The target is a DUF1804 family protein from Burkholderiales.

Target sequence: MAHAQEKRTQLRGLYIYQRLPMEAACKKLGVPRSTANRWKSEALEKGDDWDTVRAAVALGDDNFASLSKKLLEDYLVQHQATMDQLREATGMSARDRAETLASMSDSFNKTMASFKRLAPDLDRQAVQIDVLQRFVTFAQARFPQHLQAVAEMLEPFGEELAKVR

Starting binder: MSKLLRKIKELLEILDEREDIPNDNSEENLKKRAELMQEFFKVLEEYLELMSNPEETIKDEVKDLKEEILKNQ

Predicted structure:
């Protein structure tokens, strides 16, 4: 019982804060995947959504621009690896392989075109959202007596920020 | 939960799902990896579209921050 609770806490920490995939976190702690899935489900039933907390922590550790670039860079590496695996595949029909390669290349080109088009504005908007989030977190931690005023100002201030080009 | 946070959650879930696919070159697993990579691009494009609309995105984020403040009082 005490060892299982310690491993559950450690597993949650690896999954949320170190952002290890669940399989990798399980291997590191010697926890069966079925046990980890059960713990995650039990936590969710009690309102502790590990996936939502993990996403929120990822956002808090980086700003949106930095997180976006990291996710894109990681995906580009994995995209190329998958393309290479498909080119080497022997158990897949030539037609299916060609169609899959073409579809992946089309998706990649579309995303890169969108990113290039949006890149000039992405950094500015990401900073705006990051500062808003950091200000609220700061106010909650250091000036809780002012939180009512902050809550009242947020919507009007957001409208002012949205007008900036 | 803001629309932006939901997209980040979806992107992380797709990456996790890809890691669960066995590391072999069988037709089944190659197709699963390709499908997840295409799904990732679709969600990433939706995320970028949100960032291209500052009035909606900032308004949604401010609403979420206000709700979080009031929930904790």

Every verdict on binding comes from a prediction of interface quality, so structures and outcomes alike are computed, not measured.

## Design 1: N53G

Binder Asn53 sits in a loop and only grazes target Gln125. With N53G, the design ranks about level with the start, which remains the current lead. Glycine keeps the same marginal contact, suggesting that the asparagine side chain adds little.

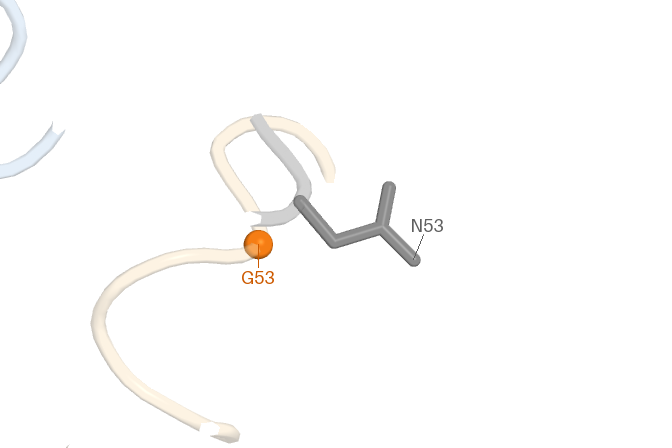
N53G, with the old side chain gray and the new one orange; target residues, blue in close-ups, are too distant to be drawn here. The close-ups each come from a single predicted structure, whose polar contacts are dashed; the text counts only contacts that most of the models share.

## Design 2: R18F, F41P, L44A, E45K

In binder helix 1, Arg18 contacts target Gln78 and hydrogen-bonds to Thr82. In helix 2, Phe41 lies against target Tyr75, Ser107 and Thr111, Leu44 brushes target Leu72 and Thr111, and Glu45 forms a salt bridge with target Lys110. Swapping all four gives a design that scores below the current lead. It has no reliable modelled pose, so contacts cannot explain the loss, and no single swap can be blamed.

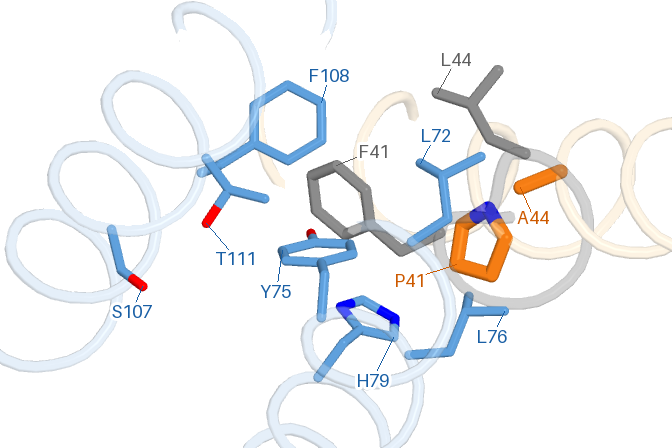
F41P and L44A, with target residues including Leu72, Tyr75, Ser107 and Thr111.

## Design 3: E45F

This swap puts an aromatic ring in place of binder Glu45, the partner of target Lys110. Predicted binding is essentially unchanged, and the swap is not kept. Phe45 rests on target Ser114, so either the salt bridge matters little or the new packing offsets its loss.

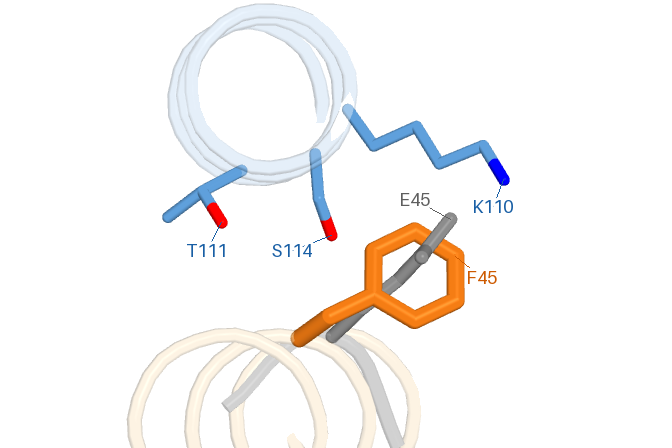
E45F beside target Lys110, Thr111 and Ser114.

## Design 4: L15E

Leu15, in binder helix 1, lightly touches target Asp74 and Gln78. L15E scores about the same as the current lead and is set aside. The new carboxylate lies near that of target Asp74, and binder Arg18 loses its hydrogen bond to target Thr82. Both changes look unfavorable, so the contacts do not explain the tie.

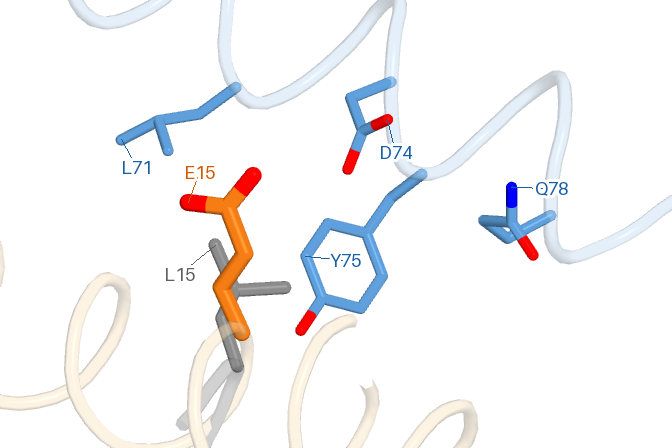
L15E with target Leu71, Asp74, Tyr75 and Gln78.

## Design 5: V62W

In binder helix 3, Val62 meets target Leu154 and Glu155. Swapping it for tryptophan leaves the ranking about where it was, and valine stays. Trp62 still contacts Leu154, but binder Glu61 and Leu65 lose some packing. The site seems to accommodate bulk without rewarding it.

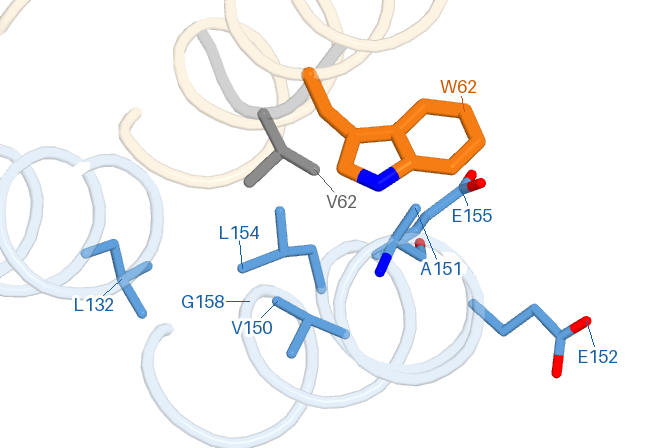
V62W among target residues including Leu132, Leu154 and Glu155.

## Design 6: I69L

Binder Ile69, further along helix 3, covers target Val136, Leu147 and Ala151. The I69L design is predicted to bind about as well as the current lead, which stands. Leucine keeps those partners and adds target Gln140 and Val150. Either isomer appears adequate for this largely nonpolar patch.

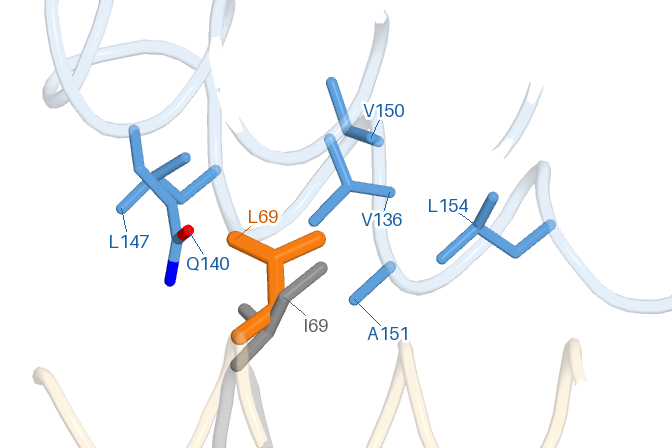
I69L with target Val136, Gln140, Leu147, Val150, Ala151 and Leu154.

## Design 7: D16I, F40L, E55P, K66A

These swaps span all three binder helices. Asp16 hydrogen-bonds to target Tyr15 and pairs with Arg54, while binder Phe40 contacts target Tyr75. Binder Glu55 touches target Ala162, and Lys66 meets target Ala151 and pairs with Glu155.

The combination ranks roughly even with the current lead and is not adopted. Ile16 now touches target Gln78, Leu40 and Pro55 keep the old partners, and Ala66 meets target Ala151 and Leu154. Two salt bridges vanish at no net cost, although the swaps could be offsetting one another.

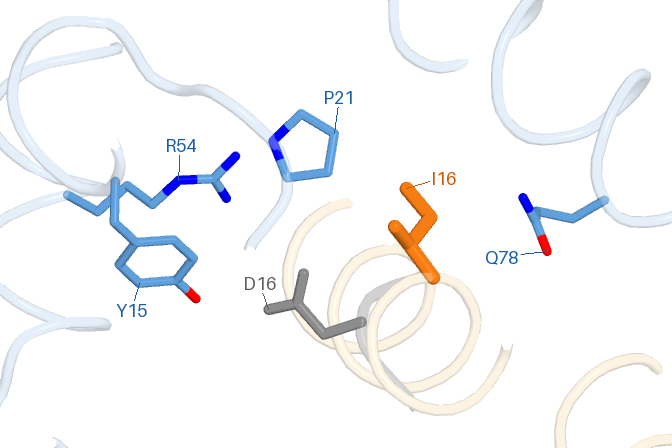
D16I with target Tyr15, Pro21, Arg54 and Gln78.

## Design 8: L5K, D20N, M51V, L65I

In binder helix 1, Leu5 touches target Ala55 and Ala56, while Asp20 pairs with target Arg33 but lies near the like-charged Glu23. Met51, in binder helix 2, contacts target Leu122, Gln125 and Ile129. Leu65, in binder helix 3, meets target Leu132, Gln133 and Val136.

This design scores far above the start and becomes the current lead. Lys5 lies against target Leu59, and Asn20 only skims target Arg33. Val51 contacts target Asp121 and Leu122, retaining a backbone hydrogen bond to Gln125, while Ile65 keeps target Gln133 and Val136. Relief of the repulsion with Glu23 may help, as may the repacking, but no swap can be credited individually.

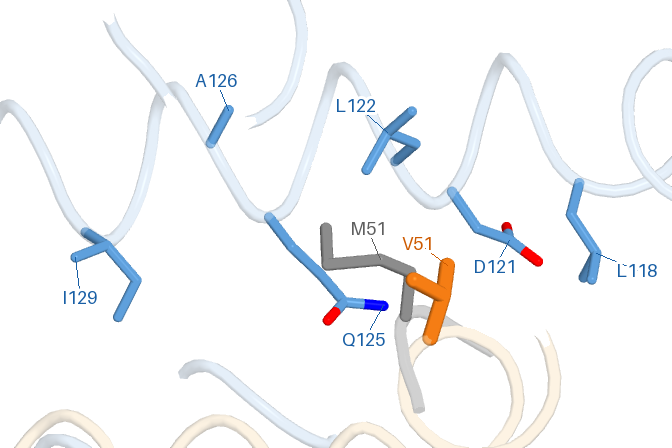
M51V with target residues including Asp121, Leu122, Gln125 and Ile129.

## Design 9: E45Q

In the current lead, binder Glu45 scarcely reaches target Lys110. E45Q removes its charge while keeping its size. The two designs rank about equally, so glutamate stays. Gln45 grazes target Thr111 and Ser114, and the tie again suggests that a negative charge is dispensable here.

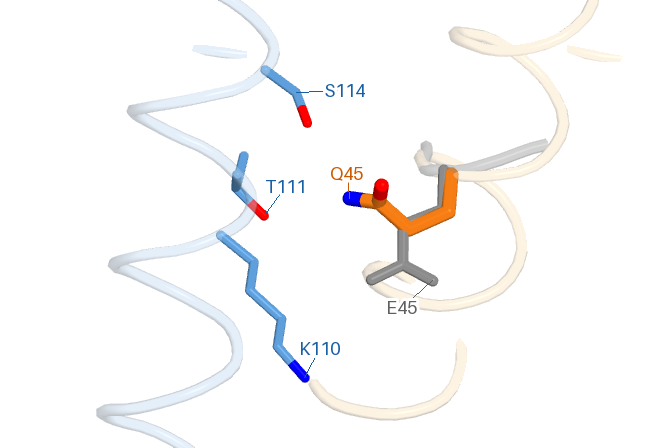
E45Q near target Lys110, Thr111 and Ser114.

## Design 10: E45K

Here the same binder glutamate, at the edge of contact with target Lys110, becomes a positively charged lysine. The design is predicted to bind far worse and is dropped. No dependable pose emerges, but repulsion from Lys110 is a reasonable inference, since uncharged phenylalanine and glutamine are both tolerated. This swap may also have contributed to the loss in design 2.

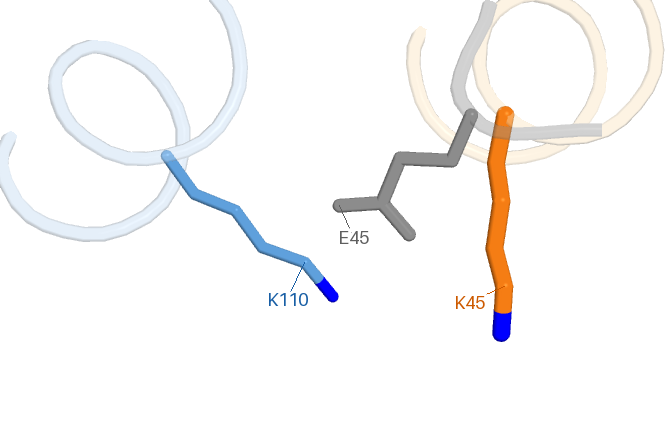
E45K laid onto the earlier design's pose, with target Lys110.

## Design 11: M37L

Met37, in binder helix 2, nestles against target Tyr75, Gln78 and Met104. M37L ranks worse than the current lead, so methionine is retained. Leucine keeps the first two partners and touches target Thr82, but loses Met104. The longer, unbranched methionine probably reaches across this site more easily.

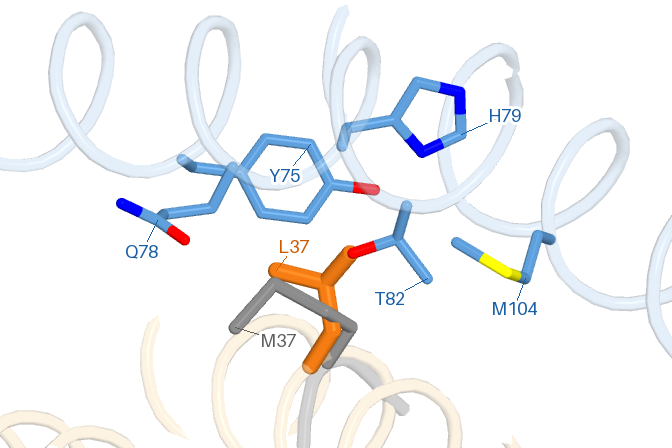
M37L with target Tyr75, Gln78, His79, Thr82 and Met104.

## Design 12: F41P

One turn along the helix, binder Phe41 contacts target Ser107 and Thr111. On its own, F41P scores above the current lead and is carried forward. Pro41 sits against target Tyr75 and Ser107. Helix 1 contacts shift too: binder Arg18 gains a salt bridge to target Asp74, while Leu4 and Ile8 lose target Phe64. Proline usually strains a helix, so the gain may reflect a helpful adjustment in how the binder sits.

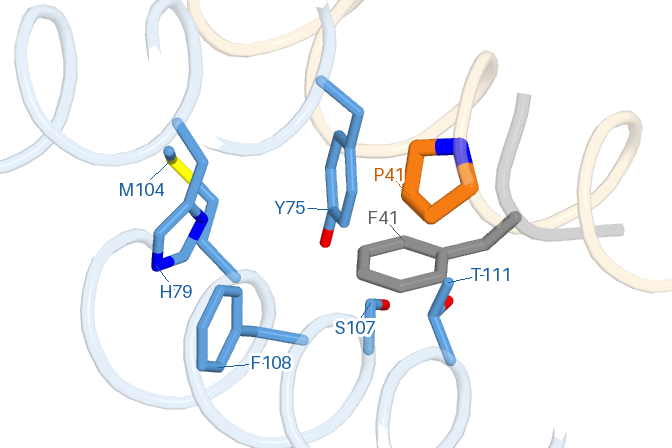
F41P among target residues including Tyr75, Ser107 and Thr111.

## Design 13: Q73L

The binder's terminal residue, Gln73, makes faint contact with target Leu147 and Gln148. Q73L makes no clear difference to predicted binding and is not kept. Leucine packs more fully against both residues, but contacts at a presumably mobile chain end may be worth little.

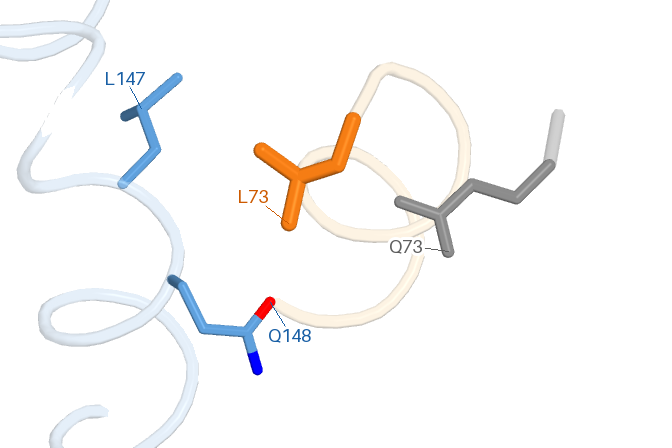
Q73L with target Leu147 and Gln148, the old binder laid onto the new pose.

## Design 14: R18F, L30I, V51A, I65L

Binder Arg18 pairs with target Asp74 and touches Gln78, and Leu30, in binder helix 2, meets target Gln85 and Leu86. Binder Val51 contacts target Phe64 and Leu122, while Ile65 covers target Leu132, Gln133, Val136 and Leu154.

Together the swaps score about level with the current lead, and none is kept. Phe18 loses the salt bridge, Ile30 holds both partners, Ala51 loses Leu122 and Leu65 loses Leu154. Renewed helix 1 packing on target Phe64 and Leu71 may compensate.

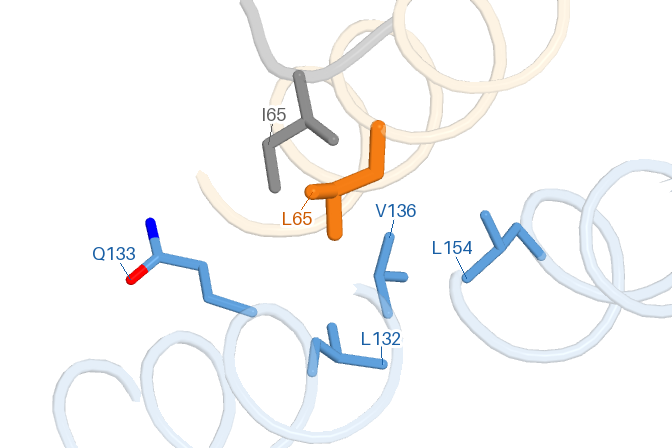
I65L with target Leu132, Gln133, Val136 and Leu154.

## Design 15: P41A

Binder Pro41, against target Tyr75 and Ser107, is swapped for alanine. The ranking hardly moves, and proline stays. Ala41 keeps only Tyr75. Because alanine does about as well, the advantage over phenylalanine probably comes from smaller size more than from proline's unusual backbone.

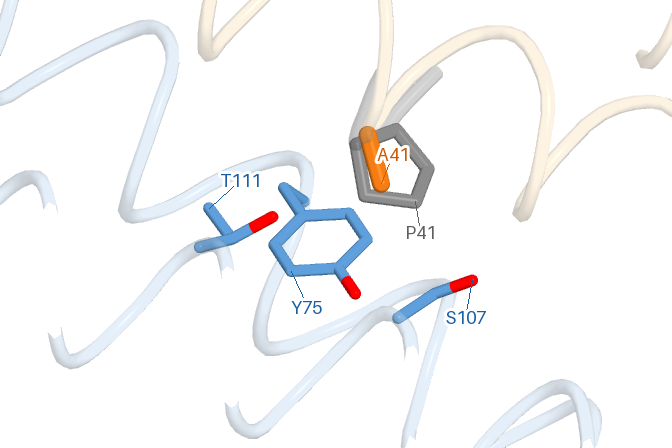
P41A beside target Tyr75, Ser107 and Thr111.

## Design 16: L44A

Binder Leu44 now lies against target Leu71, Leu72 and Tyr75, and L44A trims it to a methyl group. The result is predicted to bind better and becomes the current lead. Ala44 only brushes target Thr111 and Phe115, while binder Leu4 and Ile8 regain target Phe64. Local contacts do not explain the gain, though less bulk may let the helices settle more favorably. Both F41P and L44A were part of design 2, showing how a group of swaps can include ones that help in another setting.

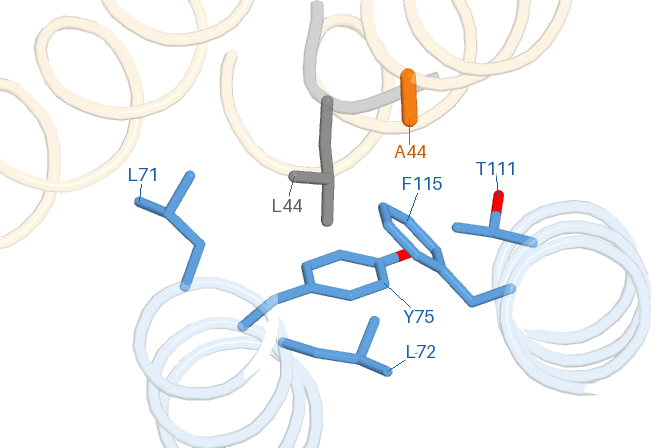
L44A with target Leu71, Leu72, Tyr75, Thr111 and Phe115.

## Design 17: N25T, L30Q, R33L, I58W

Three of these binder residues surround target Gln85: loop residue Asn25 grazes it, while in helix 2 Leu30 rests on it and Arg33 hydrogen-bonds to it. Ile58, in binder helix 3, contacts target Gly158, Leu161 and Ala162.

The design ranks far worse and is discarded. In its altered pose, Thr25 has no stable contact, and Gln30 and Leu33 just reach target Leu101. Trp58 spreads across target Gln125, Gln128, Ile129, Gly158 and Leu161. Losing the Gln85 contacts, adding a bulky ring, or both could displace the binder.

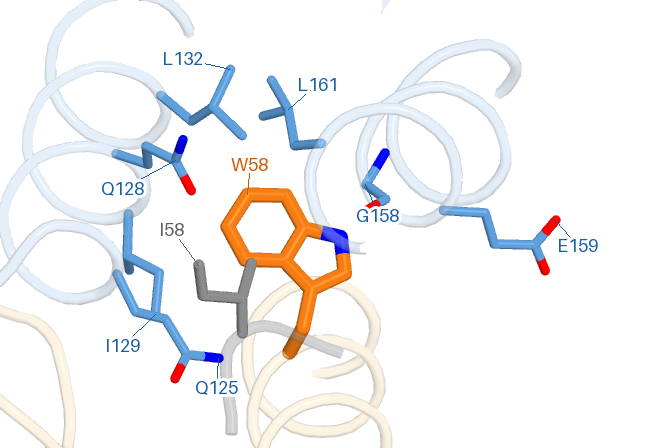
I58W with target residues including Gln125, Gln128, Ile129, Gly158 and Leu161.

## What the target wants

Design 16 is the overall best and scores far above the start. It carries L5K, D20N, F41P, L44A, M51V and L65I.

Its sequence: MSKLKRKIKELLEILDERENIPNDNSEENLKKRAELMQEFPKVAEEYLELVSNPEETIKDEVKDIKEEILKNQ

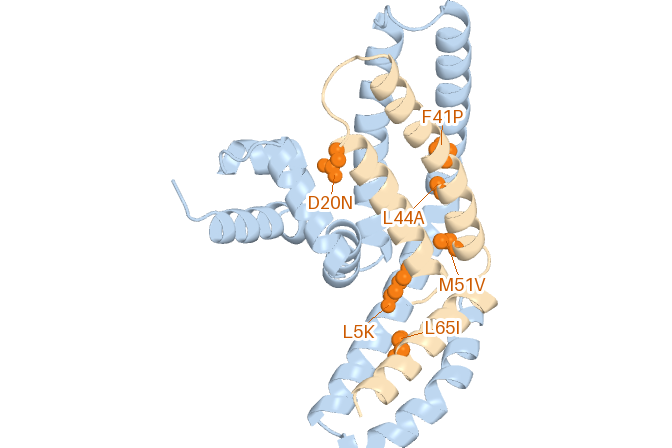
The whole final complex, with the target pale blue, the binder pale orange and side chains that differ from the start as orange spheres.

The predictions favor nonpolar packing from all three binder helices. In the confidently modelled final interface, Leu4, Ile8, Leu11 and Leu12 of helix 1 cover the region around target Phe64 and Leu71. In helix 2, Met37 and Phe40 meet target Tyr75, while Leu48 and Val51 reach target Phe115, Leu118 and Leu122. Ile58, Val62, Ile65 and Ile69 of helix 3 line a surface that includes target Val136, Leu154 and Leu161. Hydrogen bonds supplement this packing, including binder Asn20 to target Tyr15 and binder Arg33 to target Gln85.

Single swaps give the clearest guidance. The predictions prefer methionine over leucine at binder position 37, a small residue such as proline or alanine at 41, and alanine over leucine at 44. Position 45 accepts acidic or neutral side chains, but lysine there is best avoided. Lys5, Asn20, Val51 and Ile65 are favored only as a set, just as replacing the partners of target Gln85 while enlarging binder position 58 is disfavored as a set. Extra bulk or contact at binder positions 62, 69 and 73 brings no predicted gain.